Side-chain edits in a minibinder for a Moraxellaceae lipoprotein

The binder covers a mostly helical surface of a Moraxellaceae lipoprotein, where hydrocarbon side chains lie among polar and charged ones. The binder itself has 69 residues in three helices. All structures and binding effects here are computed, so even the plausible ones remain unmeasured predictions.

Target sequence: MKILKSTIVIITTGLLIAGCQHLSTRTLNFTEQNPSTPLNWISQNAGSAQQKQALLQVNRAQQRIKQLDFSNNTQWFEITKENQVANHCAMTTGITLDQINALTALNFQRQQDMQILARYSQDSPRIKLDINSINCHLS

Starting binder: SDDDDDEIIDMMKFMLEQLIALMAADGDDDDDPRSKKIRYLFAALFNMIQNYPDDDSPEIRKTLYEALQ

Modelled complex:
């Protein structure tokens, strides 16, 4: 069973089931959170030490996208892999994709940030992870 | 390639269409609820694309990039 397909179905089902009300509720919860930095949000929303460590790794991987030299193919591969591994490891601790989405929205709030992320998404190398070989190193 | 992949791609296309519709609506204020909906939906679509384990959808990624120009 692929963890990634299950995660995608959960997100898509949540959006489709919601119609206007569920999408508004998810957006309302995001907008009613106290204004905070990504680090403050992680401290307020991690339910365990393992979840906090995993979210810090996700946050680090997202910050590296902002610093990406788009002409450096080695850096592209490393950052793409780091992001995929961090997201997977966070979900193994019980972090939901909605929580990762909230952290992403906090890290990429300005239009220029979203443009960087969209270019990253378009041009990043395709990496197929062997989920069984990932060691998350969470303690 | 298989039926699960087609369903996932169709869902990403639906999310992209919703994002584009939200961005096309006239909005005057960065703090309005529509701007926050756009940011959250964009984050959700990005993470769905990044976590798709097989054939990424290059047309979806290209359309997303162009919509933000």
């Amino acid at each position: 069973m692929k963890i990634l397909k299950s995660t995608i179905v959960i997100i898509t089902t949540g959006l489709l089931i919601a119609g206007c009300q569920h999408l508004s509720t998810r957006t309302l919860n995001f907008t009613e959170q106290n204004p905070s930095t990504p680090l403050n949000w992680i401290s307020q929303n991690a339910g365990s030490a393992q979840q906090k460590q995993a979210l810090l790794q996700v946050n680090r991987a997202q910050q590296r996208i902002k610093q990406l030299d788009f002409s450096n193919n080695t850096q592209w591969f490393e950052i793409t892999k780091e992001n995929q591994v961090a997201n997977h490891c966070a979900m193994t601790t019980g972090i939901t994709l909605d929580q990762i989405n909230a952290l992403t929205a906090l890290n990429f709030q300005r239009q220029q940030d979203m443009q960087i992320l969209a270019r990253y998404s378009q041009d990043s190398p395709r990496i197929k992870l062997d989920i069984n070989s990932i060691n998350c190193h969470l303690s | 390639s298989d039926d699960d992949d087609d369903e996932i791609i169709d869902m990403m296309k639906f999310m992209l269409e919703q994002l584009i519709a939200l961005m096309a609506a006239d909005g005057d204020d960065d703090d309005d609820p529509r701007s926050k909906k756009i940011r959250y939906l964009f984050a959700a679509l990005f993470n769905m694309i990044q976590n798709y384990p097989d054939d990424d959808s290059p047309e979806i990624r290209k359309t997303l990039y162009e919509a933000l120009q």

Each variant is made from the parent, the best design so far, and compared with it. Edits always refer to the binder.

Problem. How do F46→L in helix 2 and P53→K in the following loop affect the starting design?

Solution. The variant scores far below the parent. The ring of F46 lies against target L117, Y120 and S121, while P53 only grazes target R126. Leucine offers less surface, and lysine trades a rigid residue for a positive charge near an arginine. Either could hurt, but the variant cannot be placed reliably, so its contacts are unknown.

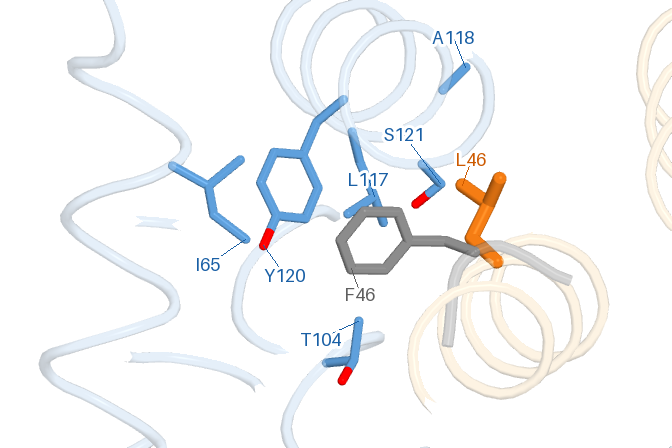
F46→L near target L117, Y120 and S121, with the old side chain gray, the new one orange and target residues blue. Here and below, any dashes link polar atoms that lie close in one sampled model; only those that persist from model to model count as bonds in the text.

Problem. What follows from L41→I and N47→L, both in helix 2?

Solution. Predicted binding is much weaker. Binder L41 just reaches target L15, whereas N47 hydrogen-bonds to target N101 and T104. Leucine cannot make those bonds, a likely cost, although isoleucine is also less suited to a helix than the leucine it replaces. No dependable model of the complex emerges to tell these effects apart.

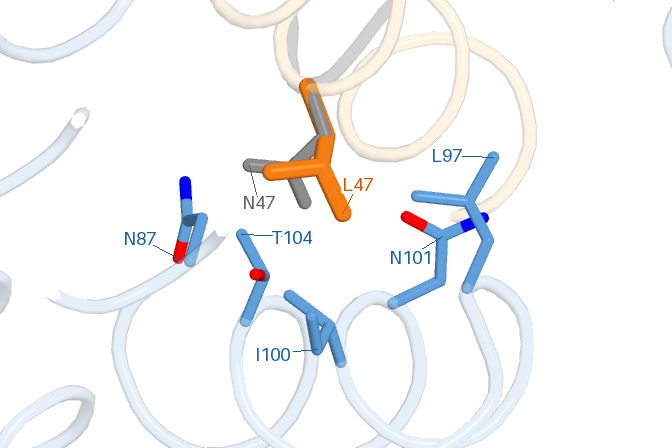
N47→L with target I100, N101 and T104.

Problem. What if F46→L is paired with Y65→K in helix 3?

Solution. This variant is predicted to bind worse, and its position on the target is uncertain. In the parent, F46 covers target L117, Y120 and S121, and Y65 covers target A118, R119 and Q122. Both rings are removed, and lysine could be repelled by R119. Two losing variants now share F46→L, which casts suspicion on it without isolating it.

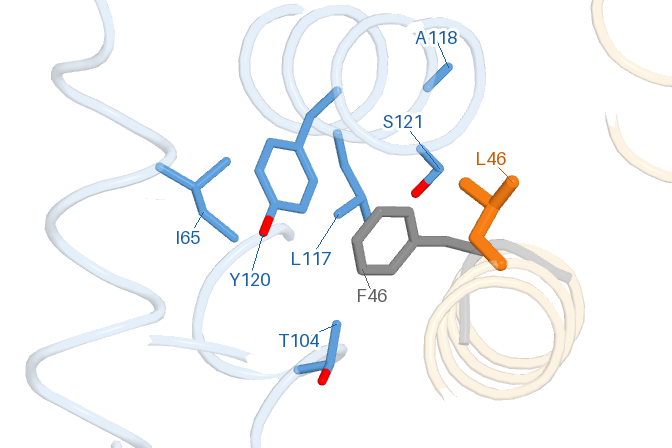
F46→L among target L117, A118, Y120 and S121.

Problem. How does the binder fare with A43→G in helix 2 and L68→F in helix 3?

Solution. It scores far below the parent. Binder A43 nestles against target N101, T104 and A105, while L68 touches target M114 and hydrogen-bonds through backbone to target Q115. Glycine removes a methyl group and tends to loosen helices, and phenylalanine may crowd its site. These are guesses, since no trustworthy arrangement of the complex is found.

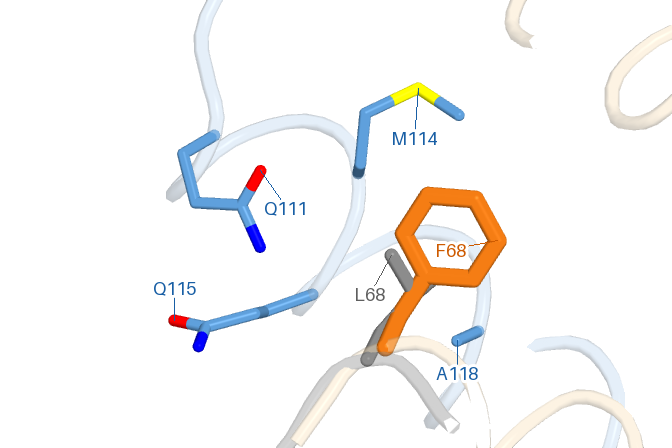
L68→F beside target Q111, M114, Q115 and A118.

Problem. What does F46→H do alone?

Solution. Predicted binding is about the same, and the parent stays. Histidine keeps the contacts with target L117 and Y120 and adds a hydrogen bond to target S121. Backbone hydrogen bonds also appear between binder I49 and target R126, and between binder L68 and target Q111. A flat ring seems to suit this site, with polar gains perhaps offsetting the lost hydrophobic surface.

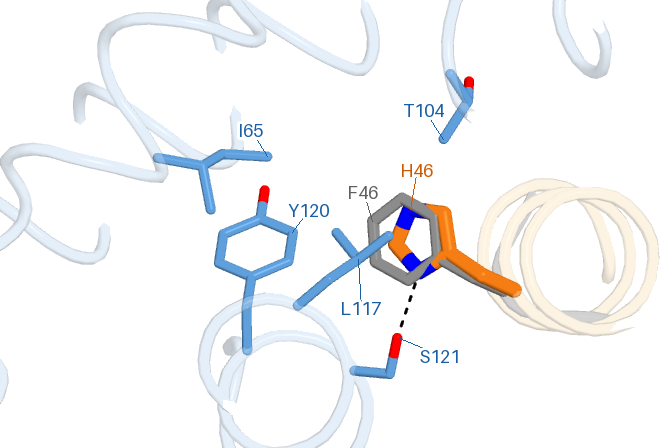
F46→H with target L117, Y120 and S121.

Problem. What is the effect of S35→Q in helix 2?

Solution. The variant scores above the parent, and Q35 is carried forward. Neither serine nor glutamine keeps any lasting contact with the target, so the interface offers no explanation. Glutamine generally favors a helix more than serine does and may steady this part of the binder.

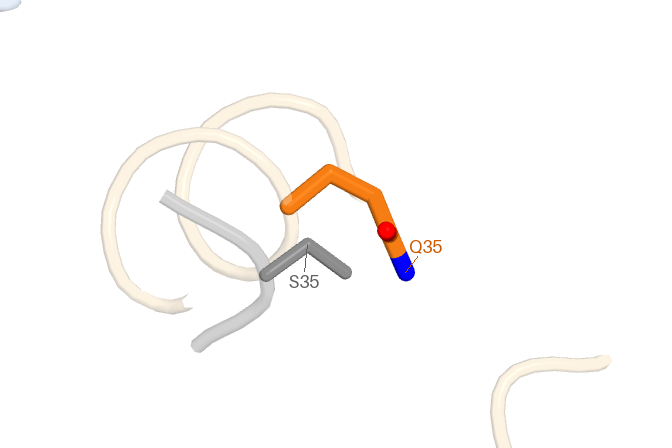
S35→Q, with no target residue near enough to draw.

Problem. How do D32→E and N51→Q, both in helix 2, compare with this parent?

Solution. The pair is predicted to bind better, and both edits join the parent. Position 32 stays clear of the target before and after. Binder N51 brushes target N87, M91 and L97, and Q51 brushes only M91, so contacts do not account for the gain. Each edit adds a methylene group and raises helix propensity, a possible reason that cannot be assigned to either alone.

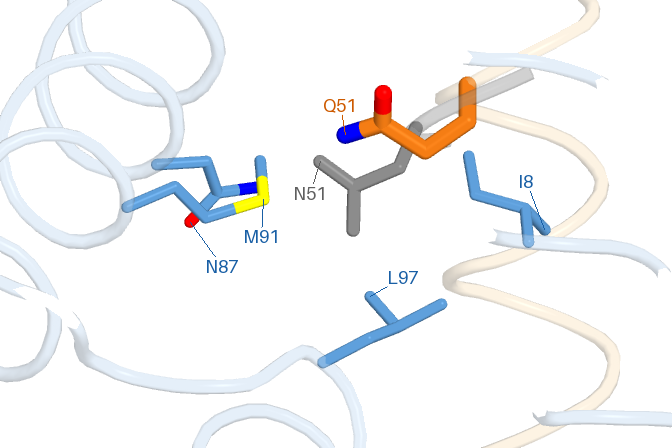
N51→Q near target N87, M91 and L97.

Problem. What happens with K36→Y and F42→W in helix 2?

Solution. Predicted binding is weaker. Position 36 exchanges its contact with target T31 for one with target F30. Tryptophan retains the hold of F42 on target M114, L117 and A118 and adds a hydrogen bond to the M114 backbone. Nearby, binder L68 gains target A118, and F46 leaves target S121 and meets target I65. The larger rings may unsettle their neighbors despite the added bond.

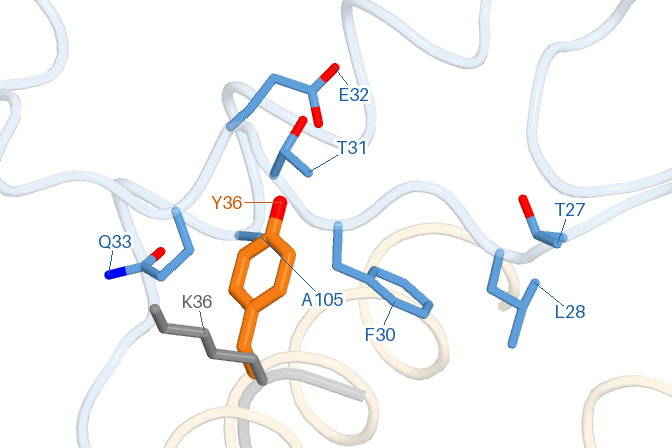
K36→Y beside target T27, F30 and T31.

Problem. What does D5→Y do in helix 1?

Solution. It scores below the parent. Binder D5 forms a salt bridge with target K5, whereas uncharged tyrosine finds no steady partner. Binder M11 also loses target L16, although L68 gains contact with target Q115. With only one edit involved, the lost charge pair is a reasonable explanation.

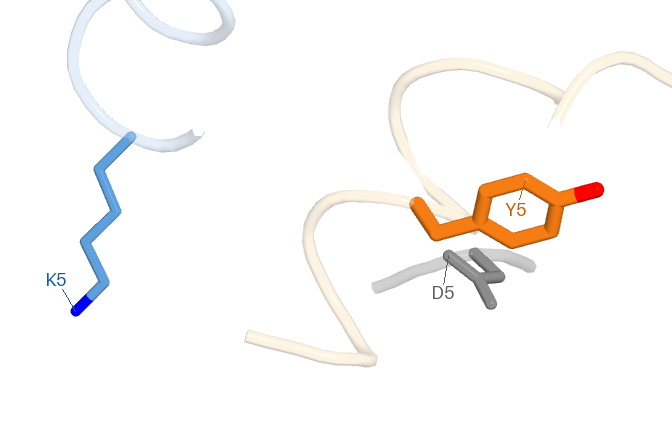
D5→Y and target K5.

Problem. How do K37→V and A43→I in helix 2 change the prediction?

Solution. The variant is predicted to bind worse. Binder K37 reaches target S24, but the shorter valine falls away. Isoleucine keeps the contacts of A43 with target N101, T104 and A105 and extends to target M114. Binder R39 gains hydrogen bonds to the backbone of target A105 and F108, yet Y40 loses target L23 and A102, and R61 loses target Q122. Extra bulk at 43 may pry at the interface, and both new side chains are β-branched, which helices tend to disfavor.

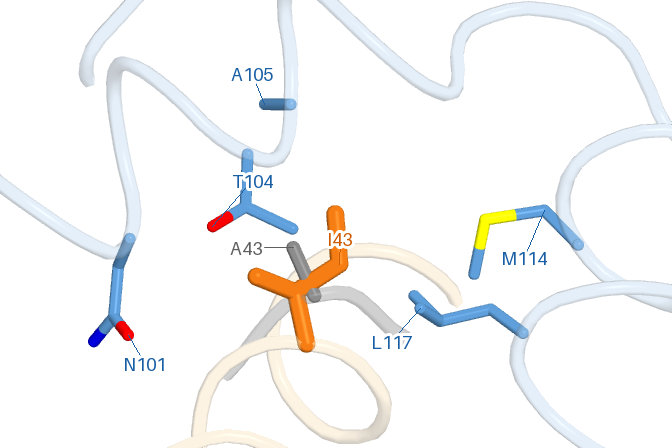
A43→I against target N101, T104, A105 and M114.

Problem. What comes of D4→E and I8→Y in helix 1?

Solution. Predicted binding is far weaker. The faint contact of D4 with target K2 disappears, and position 8 moves from target K5 to target I8. Farther off, binder F46 loses target S121 while L68 gains target Q115. Tyrosine may be too bulky here, but these modest changes do not fully explain so large a drop.

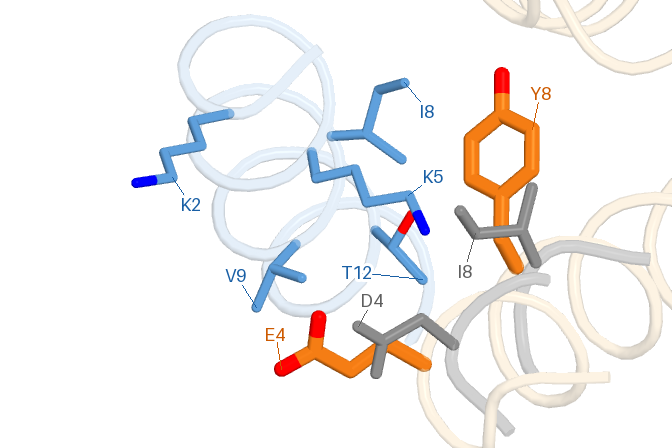
I8→Y and D4→E with target K2, K5, I8 and T12.

Problem. What is the result of F14→L in helix 1?

Solution. This edit scores below the parent. Both side chains rest against target L16, but binder Y40 loses target F30, and L68 gives up its backbone hydrogen bond to target Q111 while gaining contact with target Q115. The broader phenylalanine may seat helix 1 more fully and so support the rest of the interface.

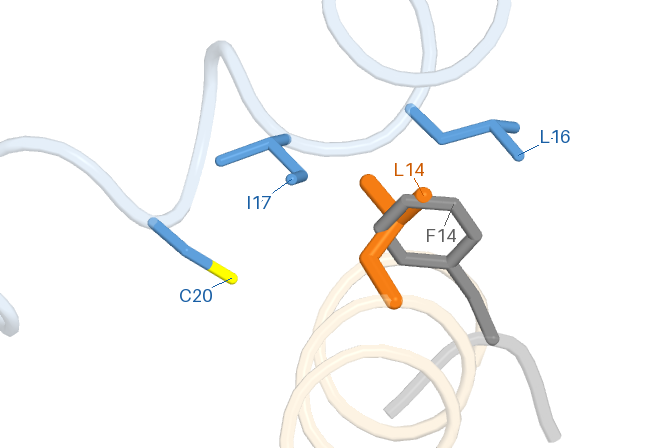
F14→L beside target L16, I17 and C20.

Problem. What about Y52→F in the loop and R61→Y in helix 3?

Solution. The variant is predicted to bind much worse. Binder Y52 touches target I8, a contact that phenylalanine fails to keep. Tyrosine at 61 retains the arginine's contact with target Q122 and adds target S121, but binder M11 loses target L16 and Y40 loses target F30. Removing a hydroxyl at one site or a charge at the other could be responsible.

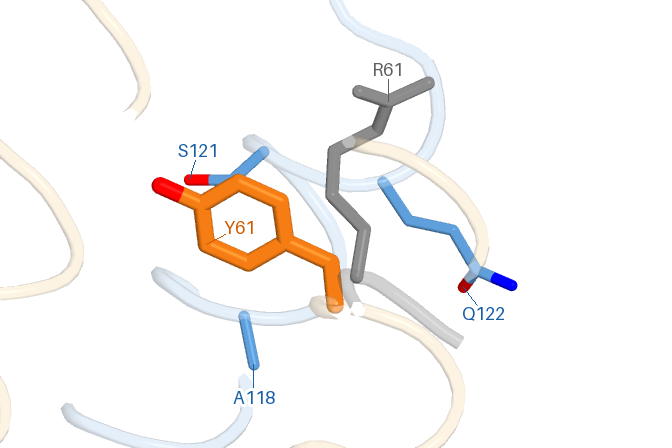
R61→Y near target A118, S121 and Q122.

Problem. How do R39→Y in helix 2 and R61→N in helix 3 perform?

Solution. They score below the parent. Like R39, tyrosine touches target Q109 and hydrogen-bonds to its backbone, and it also reaches target M114. Asparagine keeps target Q122 and hydrogen-bonds to both the side chain and backbone of target S121. The added contacts do not explain the decline. Losing both arginines makes an acidic binder more negative, which might matter.

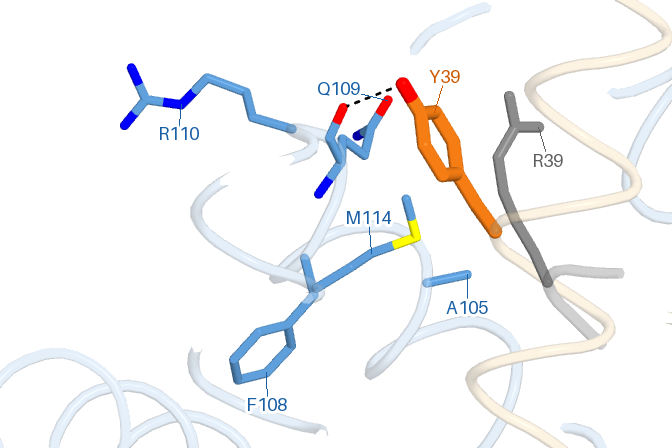
R39→Y with target F108, Q109 and M114.

Problem. What happens with D4→L in helix 1 and M48→F in helix 2?

Solution. Predicted binding is much weaker. Position 4 loses its light touch on target K2, and position 48 loses target T12. The binder shifts on the target, with Y40 leaving target F30 and L68 losing its backbone hydrogen bond to target Q111. A rigid ring may fit poorly where methionine can bend, though a leucine replacing a charged residue could also contribute.

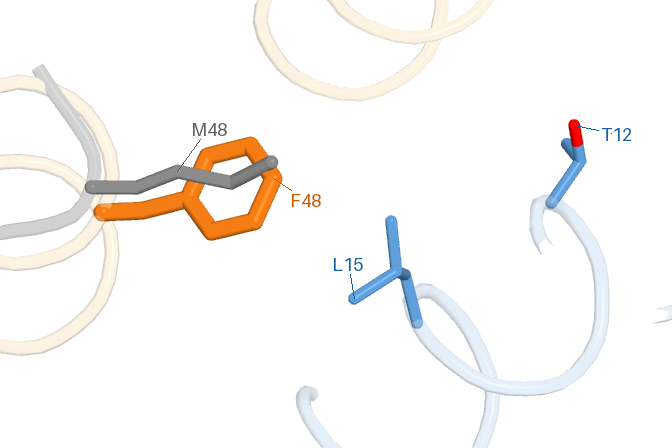
M48→F near target T12 and L15.

Problem. What do K36→N and M48→K do in helix 2?

Solution. The variant scores above the parent, and both edits are kept. Asparagine retains the contact of K36 with target T31 and adds target F30. Lysine at 48 leaves target T12 and skims target L97, which binder Q51 now also contacts. A compact residue may suit 36 and a flexible one 48, but their contributions cannot be separated.

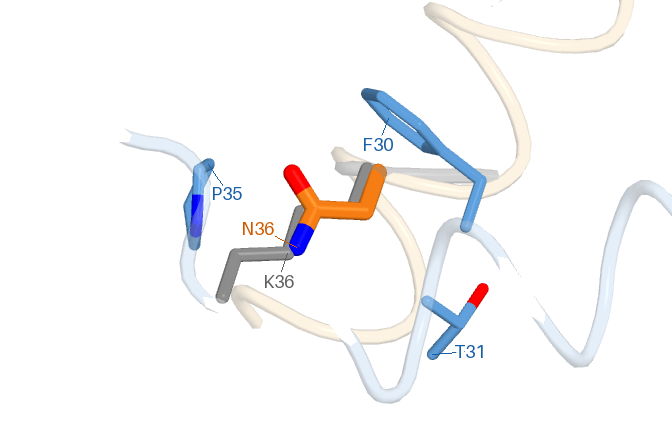
K36→N beside target F30, T31 and P35, with the old binder superimposed on the new pose.

That last variant is the best overall. It carries D32→E, S35→Q, K36→N, M48→K and N51→Q, scores far above the start, and has a confidently predicted interface.

Final binder: SDDDDDEIIDMMKFMLEQLIALMAADGDDDDEPRQNKIRYLFAALFNKIQQYPDDDSPEIRKTLYEALQ

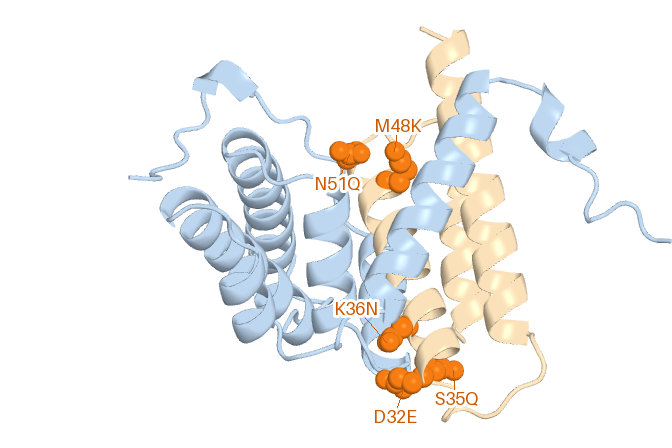
The whole final complex, with the target pale blue, the binder pale orange and side chains that differ from the start as orange spheres.

The predictions favor an interface centered on helix 2. Binder Y40 spans target R26, T27, F30, N101 and A102 and hydrogen-bonds to target D98. Small A43 and polar N47 face target N101 and T104, while F42 and F46 cover the patch from target M114 to S121, with histidine tolerated at 46. On either side, binder M11, F14 and M15 supply hydrophobic surface for target L16, C20 and L23, and Y65 and L68 meet the helix running from target Q111 to Q122. Binder D54 forms a salt bridge with target R126.

Around this core, the predictions favor polar residues at 32, 35, 36, 48 and 51, and keeping R39, Y52 and R61. Single edits argue against replacing the acid at 5 with tyrosine or the ring at 14 with leucine. Paired edits argue more tentatively against leucine at 46 or 47, glycine or isoleucine at 43, and larger rings at 8, 36, 42, 48 and 68. Extra contacts alone do not ensure stronger predicted binding.